Minibinder design against a putative RNA-binding Zn-ribbon protein

The target was a putative RNA-binding Zn-ribbon protein involved in translation (DUF1610 family), from Thermomonosporaceae.

Target sequence: MQKQATTTRCASCGRPLRAASSVAAGRGPKCRAKVARQAREAARTRYAHKPQLVAKAEELLEAGGIVLVRGRVCRTVGSRGDQYLSHPDACNCRAGLRTRPYLCHHRIAADIYTAALGLAA

Starting binder: SVDREVIRLAERILGSDRLIRRMIRFLRRVVPRMSPRDREVAEKFLSWLILFAEVEEISFSDFLSMLSEEEKRILLEILRRFLREQ

In silico complex, binder last:
Amino acid sequence: MQKQATTTRCASCGRPLRAASSVAAGRGPKCRAKVARQAREAARTRYAHKPQLVAKAEELLEAGGIVLVRGRVCRTVGSRGDQYLSHPDACNCRAGLRTRPYLCHHRIAADIYTAALGLAA
Amino acid sequence: SVDREVIRLAERILGSDRLIRRMIRFLRRVVPRMSPRDREVAEKFLSWLILFAEVEEISFSDFLSMLSEEEKRILLEILRRFLREQ
């Protein structure tokens, strides 16, 4: 009996995916790395006016303080250990509810993180 | 009261995935053109609503409790404007 991987192709290059982790991710490891690199570069350009927030977002990503919840919403860890819900366009951290600007490093981290997962529209 | 009226209008919107998505599009269109004070309120609500659209576990009542009375009046007018256009 022949066993074929007929369900999933890489969203970037179109090649068949065999490894379970690649099937779950929707991309092979090389394409995942390329998408992740592109996501970081795009964020540095998009948020070039706030480089300190980008740096903080990259620190959060490197520390592993972000996990996907649903859609492009992530759970992020604040500097004091609090957890927030964060989306590229939204965050419920305390700074965002009372003061300007509404852009925080949690939003930037969610933008990079979910884009690296191939979830950017 | 302002709280009661805001909640009444919000419940109409939040009970419908279609109205939630239309409200998000409406806010993204009008926020850049608002006065700084109105814009601040609209941005807070837009942020909450984007999260709510995905993870419905967050409470509108909790969100509302964080607004001042003046901010609640601004939110009420934003909700009225949206609903008039539907």
């Amino acid at each position: 009996m022949q066993k074929q991987a007929t369900t999933t192709r890489c969203a970037s290059c179109g090649r068949p995916l065999r490894a379970a982790s690649s099937v779950a991710a929707g991309r092979g490891p090389k394409c995942r790395a390329k998408v992740a690199r592109q996501a970081r570069e795009a964020a540095r350009t998009r948020y070039a006016h706030k480089p300190q927030l980008v740096a903080k977002a990259e620190e959060l990503l490197e520390a592993g303080g972000i996990v996907l919840v649903r859609g492009r919403v992530c759970r992020t860890v604040g500097s004091r250990g609090d957890q927030y819900l964060s989306h590229p366009d939204a965050c419920n951290c305390r700074a965002g509810l009372r003061t300007r600007p509404y852009l925080c490093h949690h939003r930037i981290a969610a933008d990079i993180y979910t884009a690296a997962l191939g979830l950017a529209a | 009261s302002v709280d009661r009226e805001v909640i009444r209008l919000a419940e109409r919107i939040l009970g419908s995935d279609r109205l939630i998505r239309r409200m998000i599009r409406f806010l993204r269109r009008v926020v850049p053109r608002m006065s700084p004070r109105d814009r601040e309120v609209a941005e807070k609500f837009l942020s909450w609503l984007i999260l709510f659209a995905e993870v419905e576990e967050i409470s509108f009542s909790d969100f509302l409790s964080m607004l001042s009375e003046e901010e609640k009046r601004i939110l009420l007018e934003i909700l009225r404007r949206f609903l008039r256009e539907q």

Every structure and outcome here was computed, and none was measured.

Candidate 1. Introducing R28E and I50A into the binder decreased its predicted affinity for the target. In the baseline, binder Arg28 in helix 2 formed a salt bridge with target Asp89, and Ile50 in helix 3 rested against target His87, Asp89 and Ala90. The candidate could not be placed reliably. Charge repulsion from Asp89, lost hydrophobic bulk or both may have been responsible, and neither edit was kept.

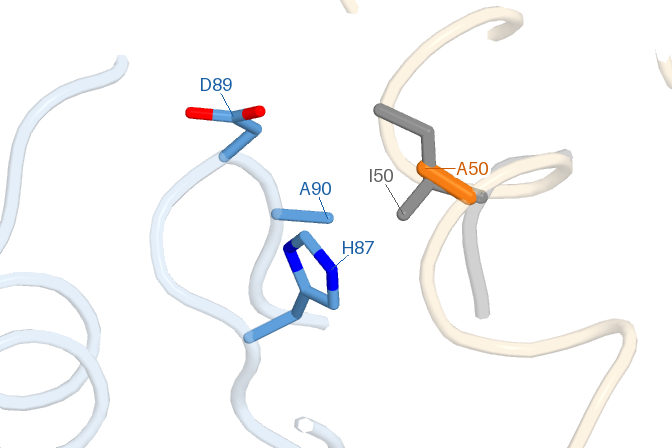
I50A overlaid on the earlier pose near target His87, Asp89 and Ala90, with the old side chain gray, the new one orange and target residues blue. Throughout, dashed lines are the polar contacts of just the one model drawn; the text counts only contacts that most of the models share.

Candidate 2. The sequence containing E57D and I58M was predicted to bind about as tightly as the baseline. In this binder loop, neither Glu57 nor Asp57 made steady contact, and Met58 only grazed target Leu85, as Ile58 had. Binder Glu40 gained contact with target Arg100, but the baseline was retained.

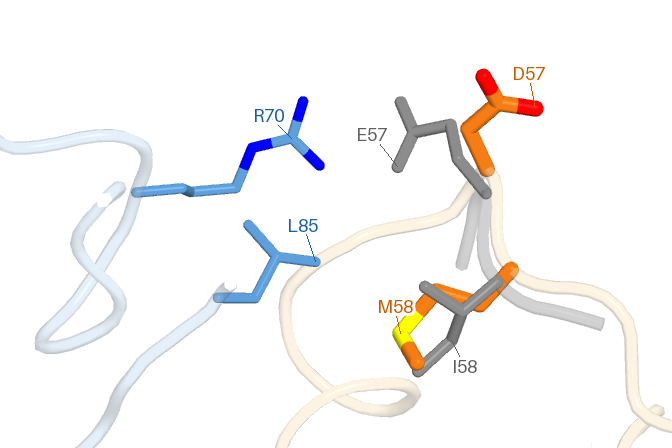
I58M and E57D with target Arg70 and Leu85.

Candidate 3. When R28K and E40D were put into the binder, predicted affinity roughly held. Lys28 lost the salt bridge to target Asp89. In helix 3, where Glu40 had only brushed target Tyr102, Asp40 hydrogen-bonded to it and paired with target Arg100. Binder Pro36 also gained a backbone hydrogen bond to Arg100. Gains and losses may have cancelled, and the edits were dropped.

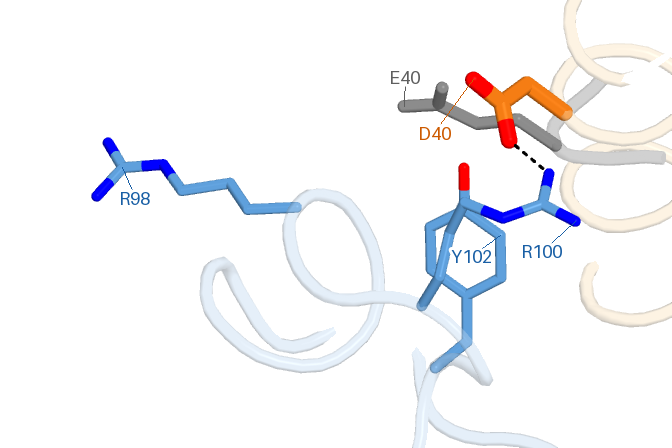
E40D with target Arg98, Arg100 and Tyr102.

Candidate 4. With E40Q, the modelled complex stayed about as strong as before. The neutral Gln40 lay against target Arg100 and made a backbone hydrogen bond with target Tyr102. These added contacts brought no clear benefit, so Glu40 stayed.

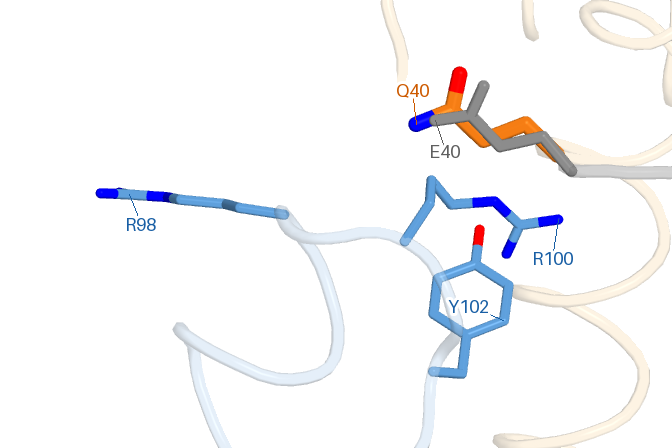
E40Q with target Arg98, Arg100 and Tyr102.

Candidate 5. R39A and E40N, compared with the baseline, produced tighter predicted binding. Arg39 in binder helix 3 had held a positive charge close to target Arg100. Ala39 packed against that arginine instead, as did binder Glu43, while Asn40 only skimmed target Arg98, Thr99 and Arg100. Relief of charge repulsion was a plausible explanation, although neither edit was tested alone. Both entered the baseline.

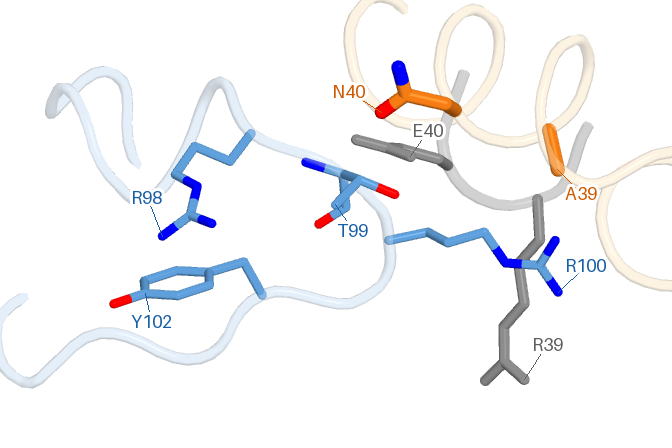
E40N and R39A with target Arg98, Thr99, Arg100 and Tyr102.

Candidate 6. Introducing E43Y and L51F, both in helix 3, sharply decreased predicted affinity. Binder Glu43 had formed a salt bridge with target Arg100, and Leu51 had nestled among target Val73, Leu85, Ala90, Cys91 and Asn92. No dependable binding arrangement emerged. Tyrosine removed the complementary charge, and phenylalanine may have crowded a site that fitted leucine. The baseline stood.

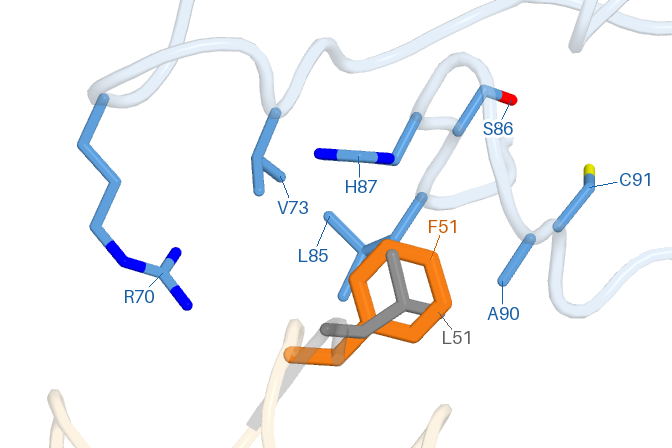
L51F with target Val73, Leu85, Ala90, Cys91 and neighbouring residues.

Candidate 7. The sequence containing K44A and S47H was predicted to bind more tightly. In helix 3, Ala44 gave up most of Lys44's contact with target Leu97. Ser47 had hydrogen-bonded to the backbone of target Cys91, whereas His47 bonded to that of Gly96 and packed against Ala90, Gly96, Leu97 and Tyr102. The ring probably filled space that serine had left open, though the edits were not separated. Binder Asn40 and Glu43 engaged Tyr102, and Glu71 in helix 5 paired with target Arg98, while Ala39 and Glu43 let go of Arg100. Both edits were carried forward.

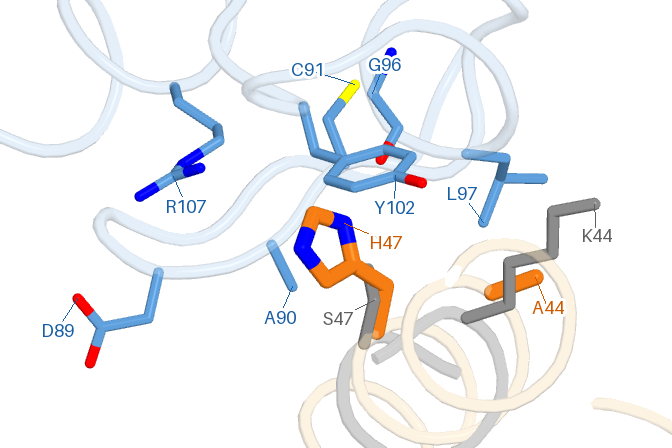
S47H and K44A with target Ala90, Cys91, Gly96, Leu97 and Tyr102.

Candidate 8. When E43K and E71K were put into the binder, predicted affinity fell steeply. Binder Glu43 had rested on target Tyr102, and Glu71 had paired with target Arg98. The candidate's placement was uncertain. Turning acids into lysines near a target loop bearing Arg98 and Arg100 probably created repulsion, and both edits were discarded.

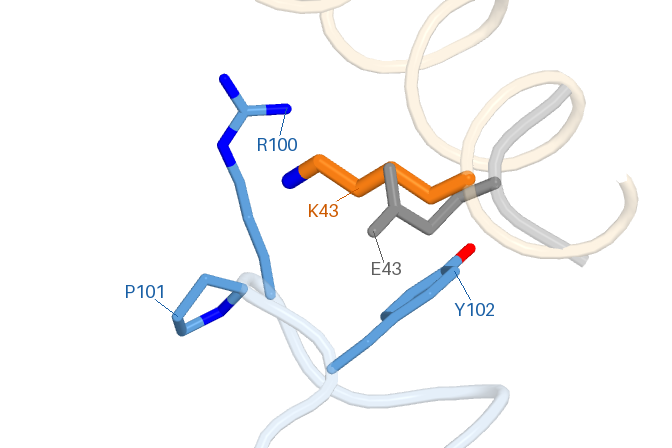
E43K with target Arg100, Pro101 and Tyr102.

Candidate 9. Owing to H47M, the modelled complex weakened. Met47 still touched target Ala90 and Tyr102, but lost the packing with Gly96 and Leu97 and the hydrogen bond to the Gly96 backbone. A restored salt bridge between binder Glu43 and target Arg100 did not compensate. This single edit suggested that histidine's polar ring suited the site better than a flexible nonpolar chain, and His47 stayed.

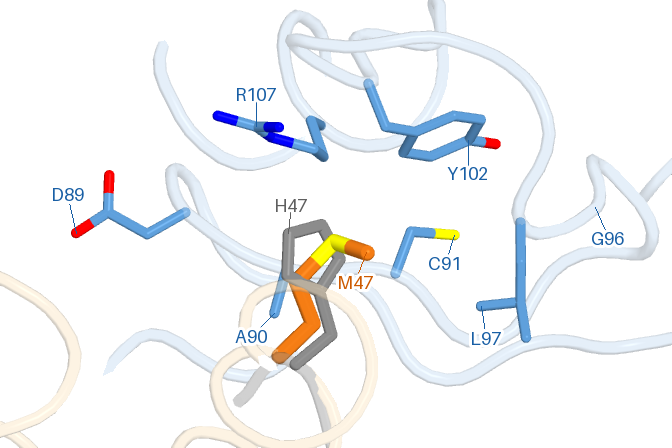
H47M with target Ala90, Cys91, Gly96, Leu97 and Tyr102.

Candidate 10. P32D and E54Y, compared with the baseline, gave tighter predicted binding. Pro32 in helix 2 had made no steady contact, but Asp32 formed a salt bridge with target Arg100. Glu54 in helix 3 had leaned on target Val73, while Tyr54 spread across Gly71, Val73 and His87 and made a backbone hydrogen bond with Arg70. Binder Val31 and Glu43 also engaged Arg100, and Glu43 reached Pro101, although His47 lost its Gly96 bond and Leu97 contact. The new charge pair and broader packing could each have helped, and both edits were kept.

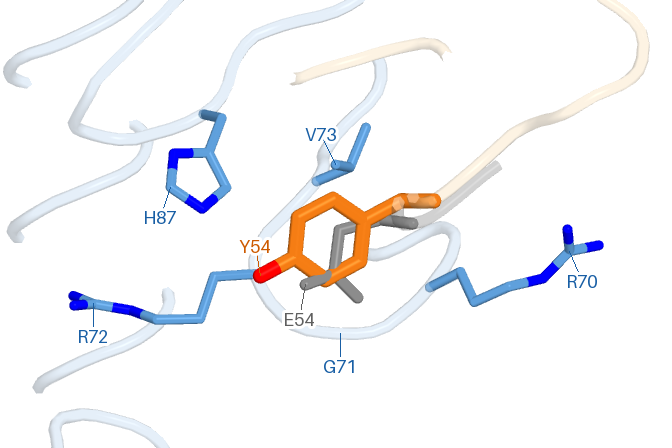
E54Y with target Arg70, Gly71, Val73 and His87.

Candidate 11. Introducing N40D and L51F greatly decreased predicted affinity. Binder Asn40 had only brushed target Leu97 and Arg100, whereas Leu51 had filled the site around target Val73, Leu85 and Ala90. No convincing complex was obtained. Asp40 had been tolerated in candidate 3, on an earlier baseline, so the bulkier Phe51 was the likelier cause. Neither edit was adopted.

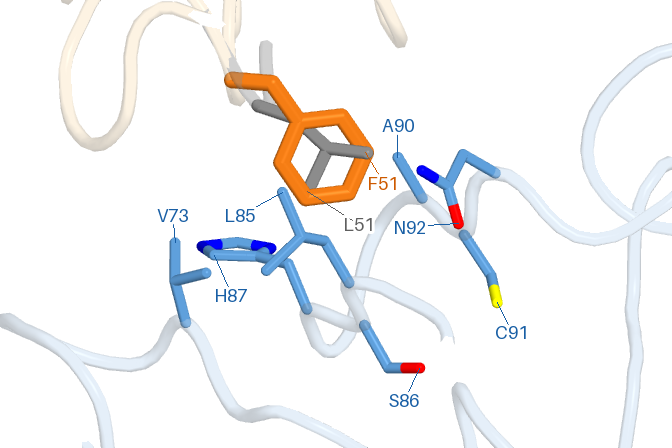
L51F with target Val73, Leu85, Ala90, Cys91 and Asn92.

Candidate 12. The sequence containing E56P was predicted to bind more tightly. Glu56, in the binder loop after helix 3, had no steady contact, and Pro56 merely grazed target Arg70. The contacts did not explain the gain, though proline may have steadied the loop by restricting its backbone. This candidate became the baseline.

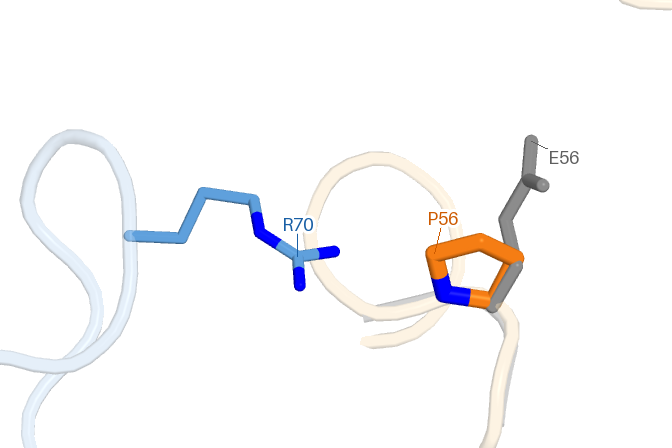
E56P with target Arg70.

Candidate 13. When E43D and Y54I were put into the binder, predicted affinity changed little. The shorter Asp43 kept the salt bridge with target Arg100 but lost contact with Pro101 and Tyr102. Ile54 kept the backbone hydrogen bond with target Arg70 and packed against Arg70 and Val73, while binder Ile50 took up contact with target His87. The retained interactions apparently sufficed, but the baseline was left as it was.

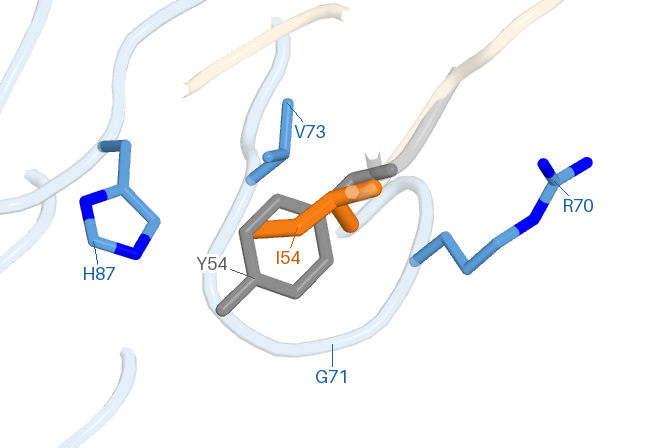
Y54I with target Arg70, Gly71, Val73 and His87.

Candidate 14. Owing to N40W and I50H together, the modelled complex weakened severely. Binder Asn40 had lightly touched target Arg100 and Tyr102, and Ile50 had sat against target Ala90. The candidate found no reliable position. Tryptophan may have been too large for the interface edge, or histidine too polar to replace isoleucine. Both were dropped.

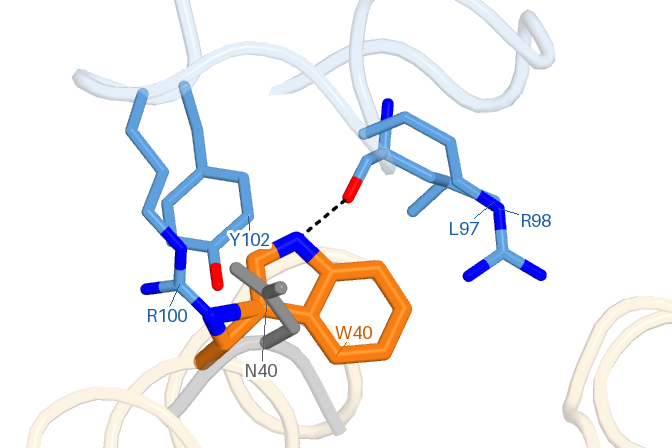
N40W with target Leu97, Arg98, Arg100 and Tyr102.

Candidate 15. H47W and E57I, compared with the baseline, produced much looser predicted binding. By this stage, binder His47 packed against target Ala90 and Tyr102 and hydrogen-bonded to the Cys91 backbone, and binder Glu57 paired with target Arg70. The candidate's binding mode was unresolved. Tryptophan may have overfilled the site, and isoleucine could not supply the salt bridge. The baseline was kept.

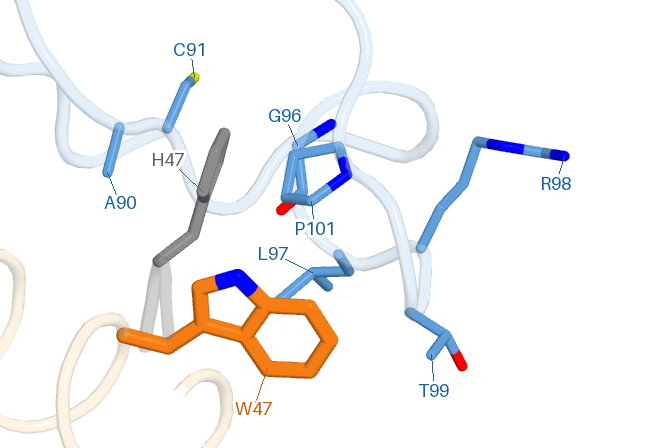
H47W with target Ala90, Cys91, Gly96 and Leu97.

Candidate 16. Introducing L51F and V55F strongly decreased predicted affinity. Binder Leu51 and Val55, just beyond helix 3, had both packed against target Val73, and aromatic rings there may have crowded that surface. No trustworthy placement resulted, and the edits were rejected. Every candidate with Phe51 fared this way, although each carried another edit too.

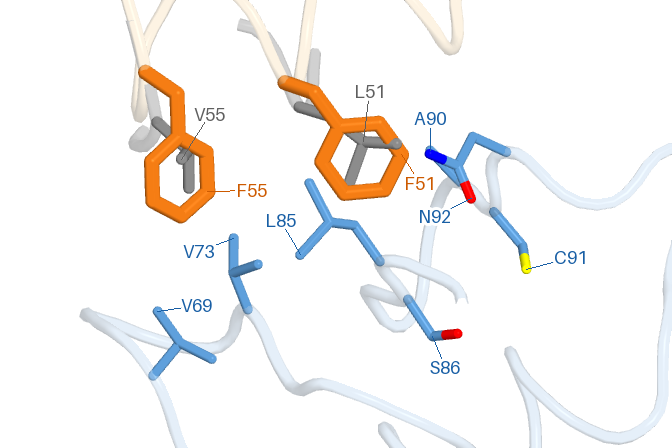
L51F and V55F with target Val69, Val73, Leu85 and Ala90.

The best design was candidate 12, which carried P32D, R39A, E40N, K44A, S47H, E54Y and E56P. Its predicted binding was far better than that of the starting binder, and its interface was modelled with confidence.

Final binder: SVDREVIRLAERILGSDRLIRRMIRFLRRVVDRMSPRDANVAEAFLHWLILFAYVPEISFSDFLSMLSEEEKRILLEILRRFLREQ

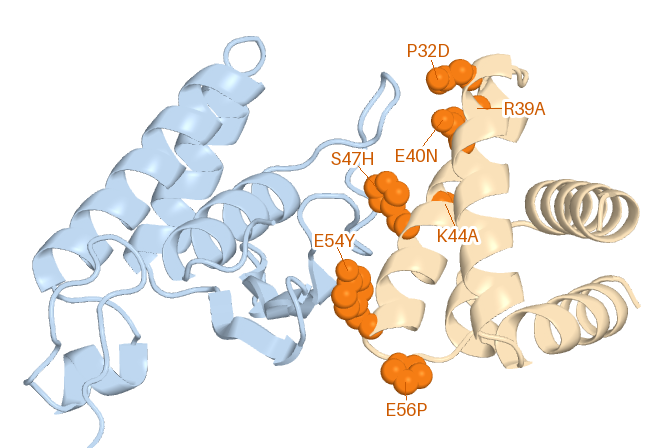
The final complex, with the target pale blue, the binder pale orange and side chains that differ from the start as orange spheres.

The predictions favored an interface centred on binder helix 3, with aliphatic side chains at its core: Leu51 among target Val73, Leu85, Ala90, Cys91 and Asn92, flanked by Ile50 on Ala90 and Val55 on Val73. Position 47 suited histidine, which could both pack and hydrogen-bond to the target backbone. Position 54 accepted tyrosine or, alongside Asp43, isoleucine. Proline was favored at 56.

Around this core, the predictions favored complementary charges: acids at binder positions 32 and 43 for target Arg100, Glu57 for target Arg70, and Arg28 for target Asp89. Small nonpolar Val31 and Ala39 lay against Arg100, and position 40 tolerated several modest polar side chains.

The predictions argued against methionine at 47 and, less directly because those edits came in pairs, against positive charge near target Arg98 and Arg100, an acid facing Asp89, alanine or histidine at 50, tyrosine at 43, and large aromatic side chains at 40, 47, 55 and especially 51.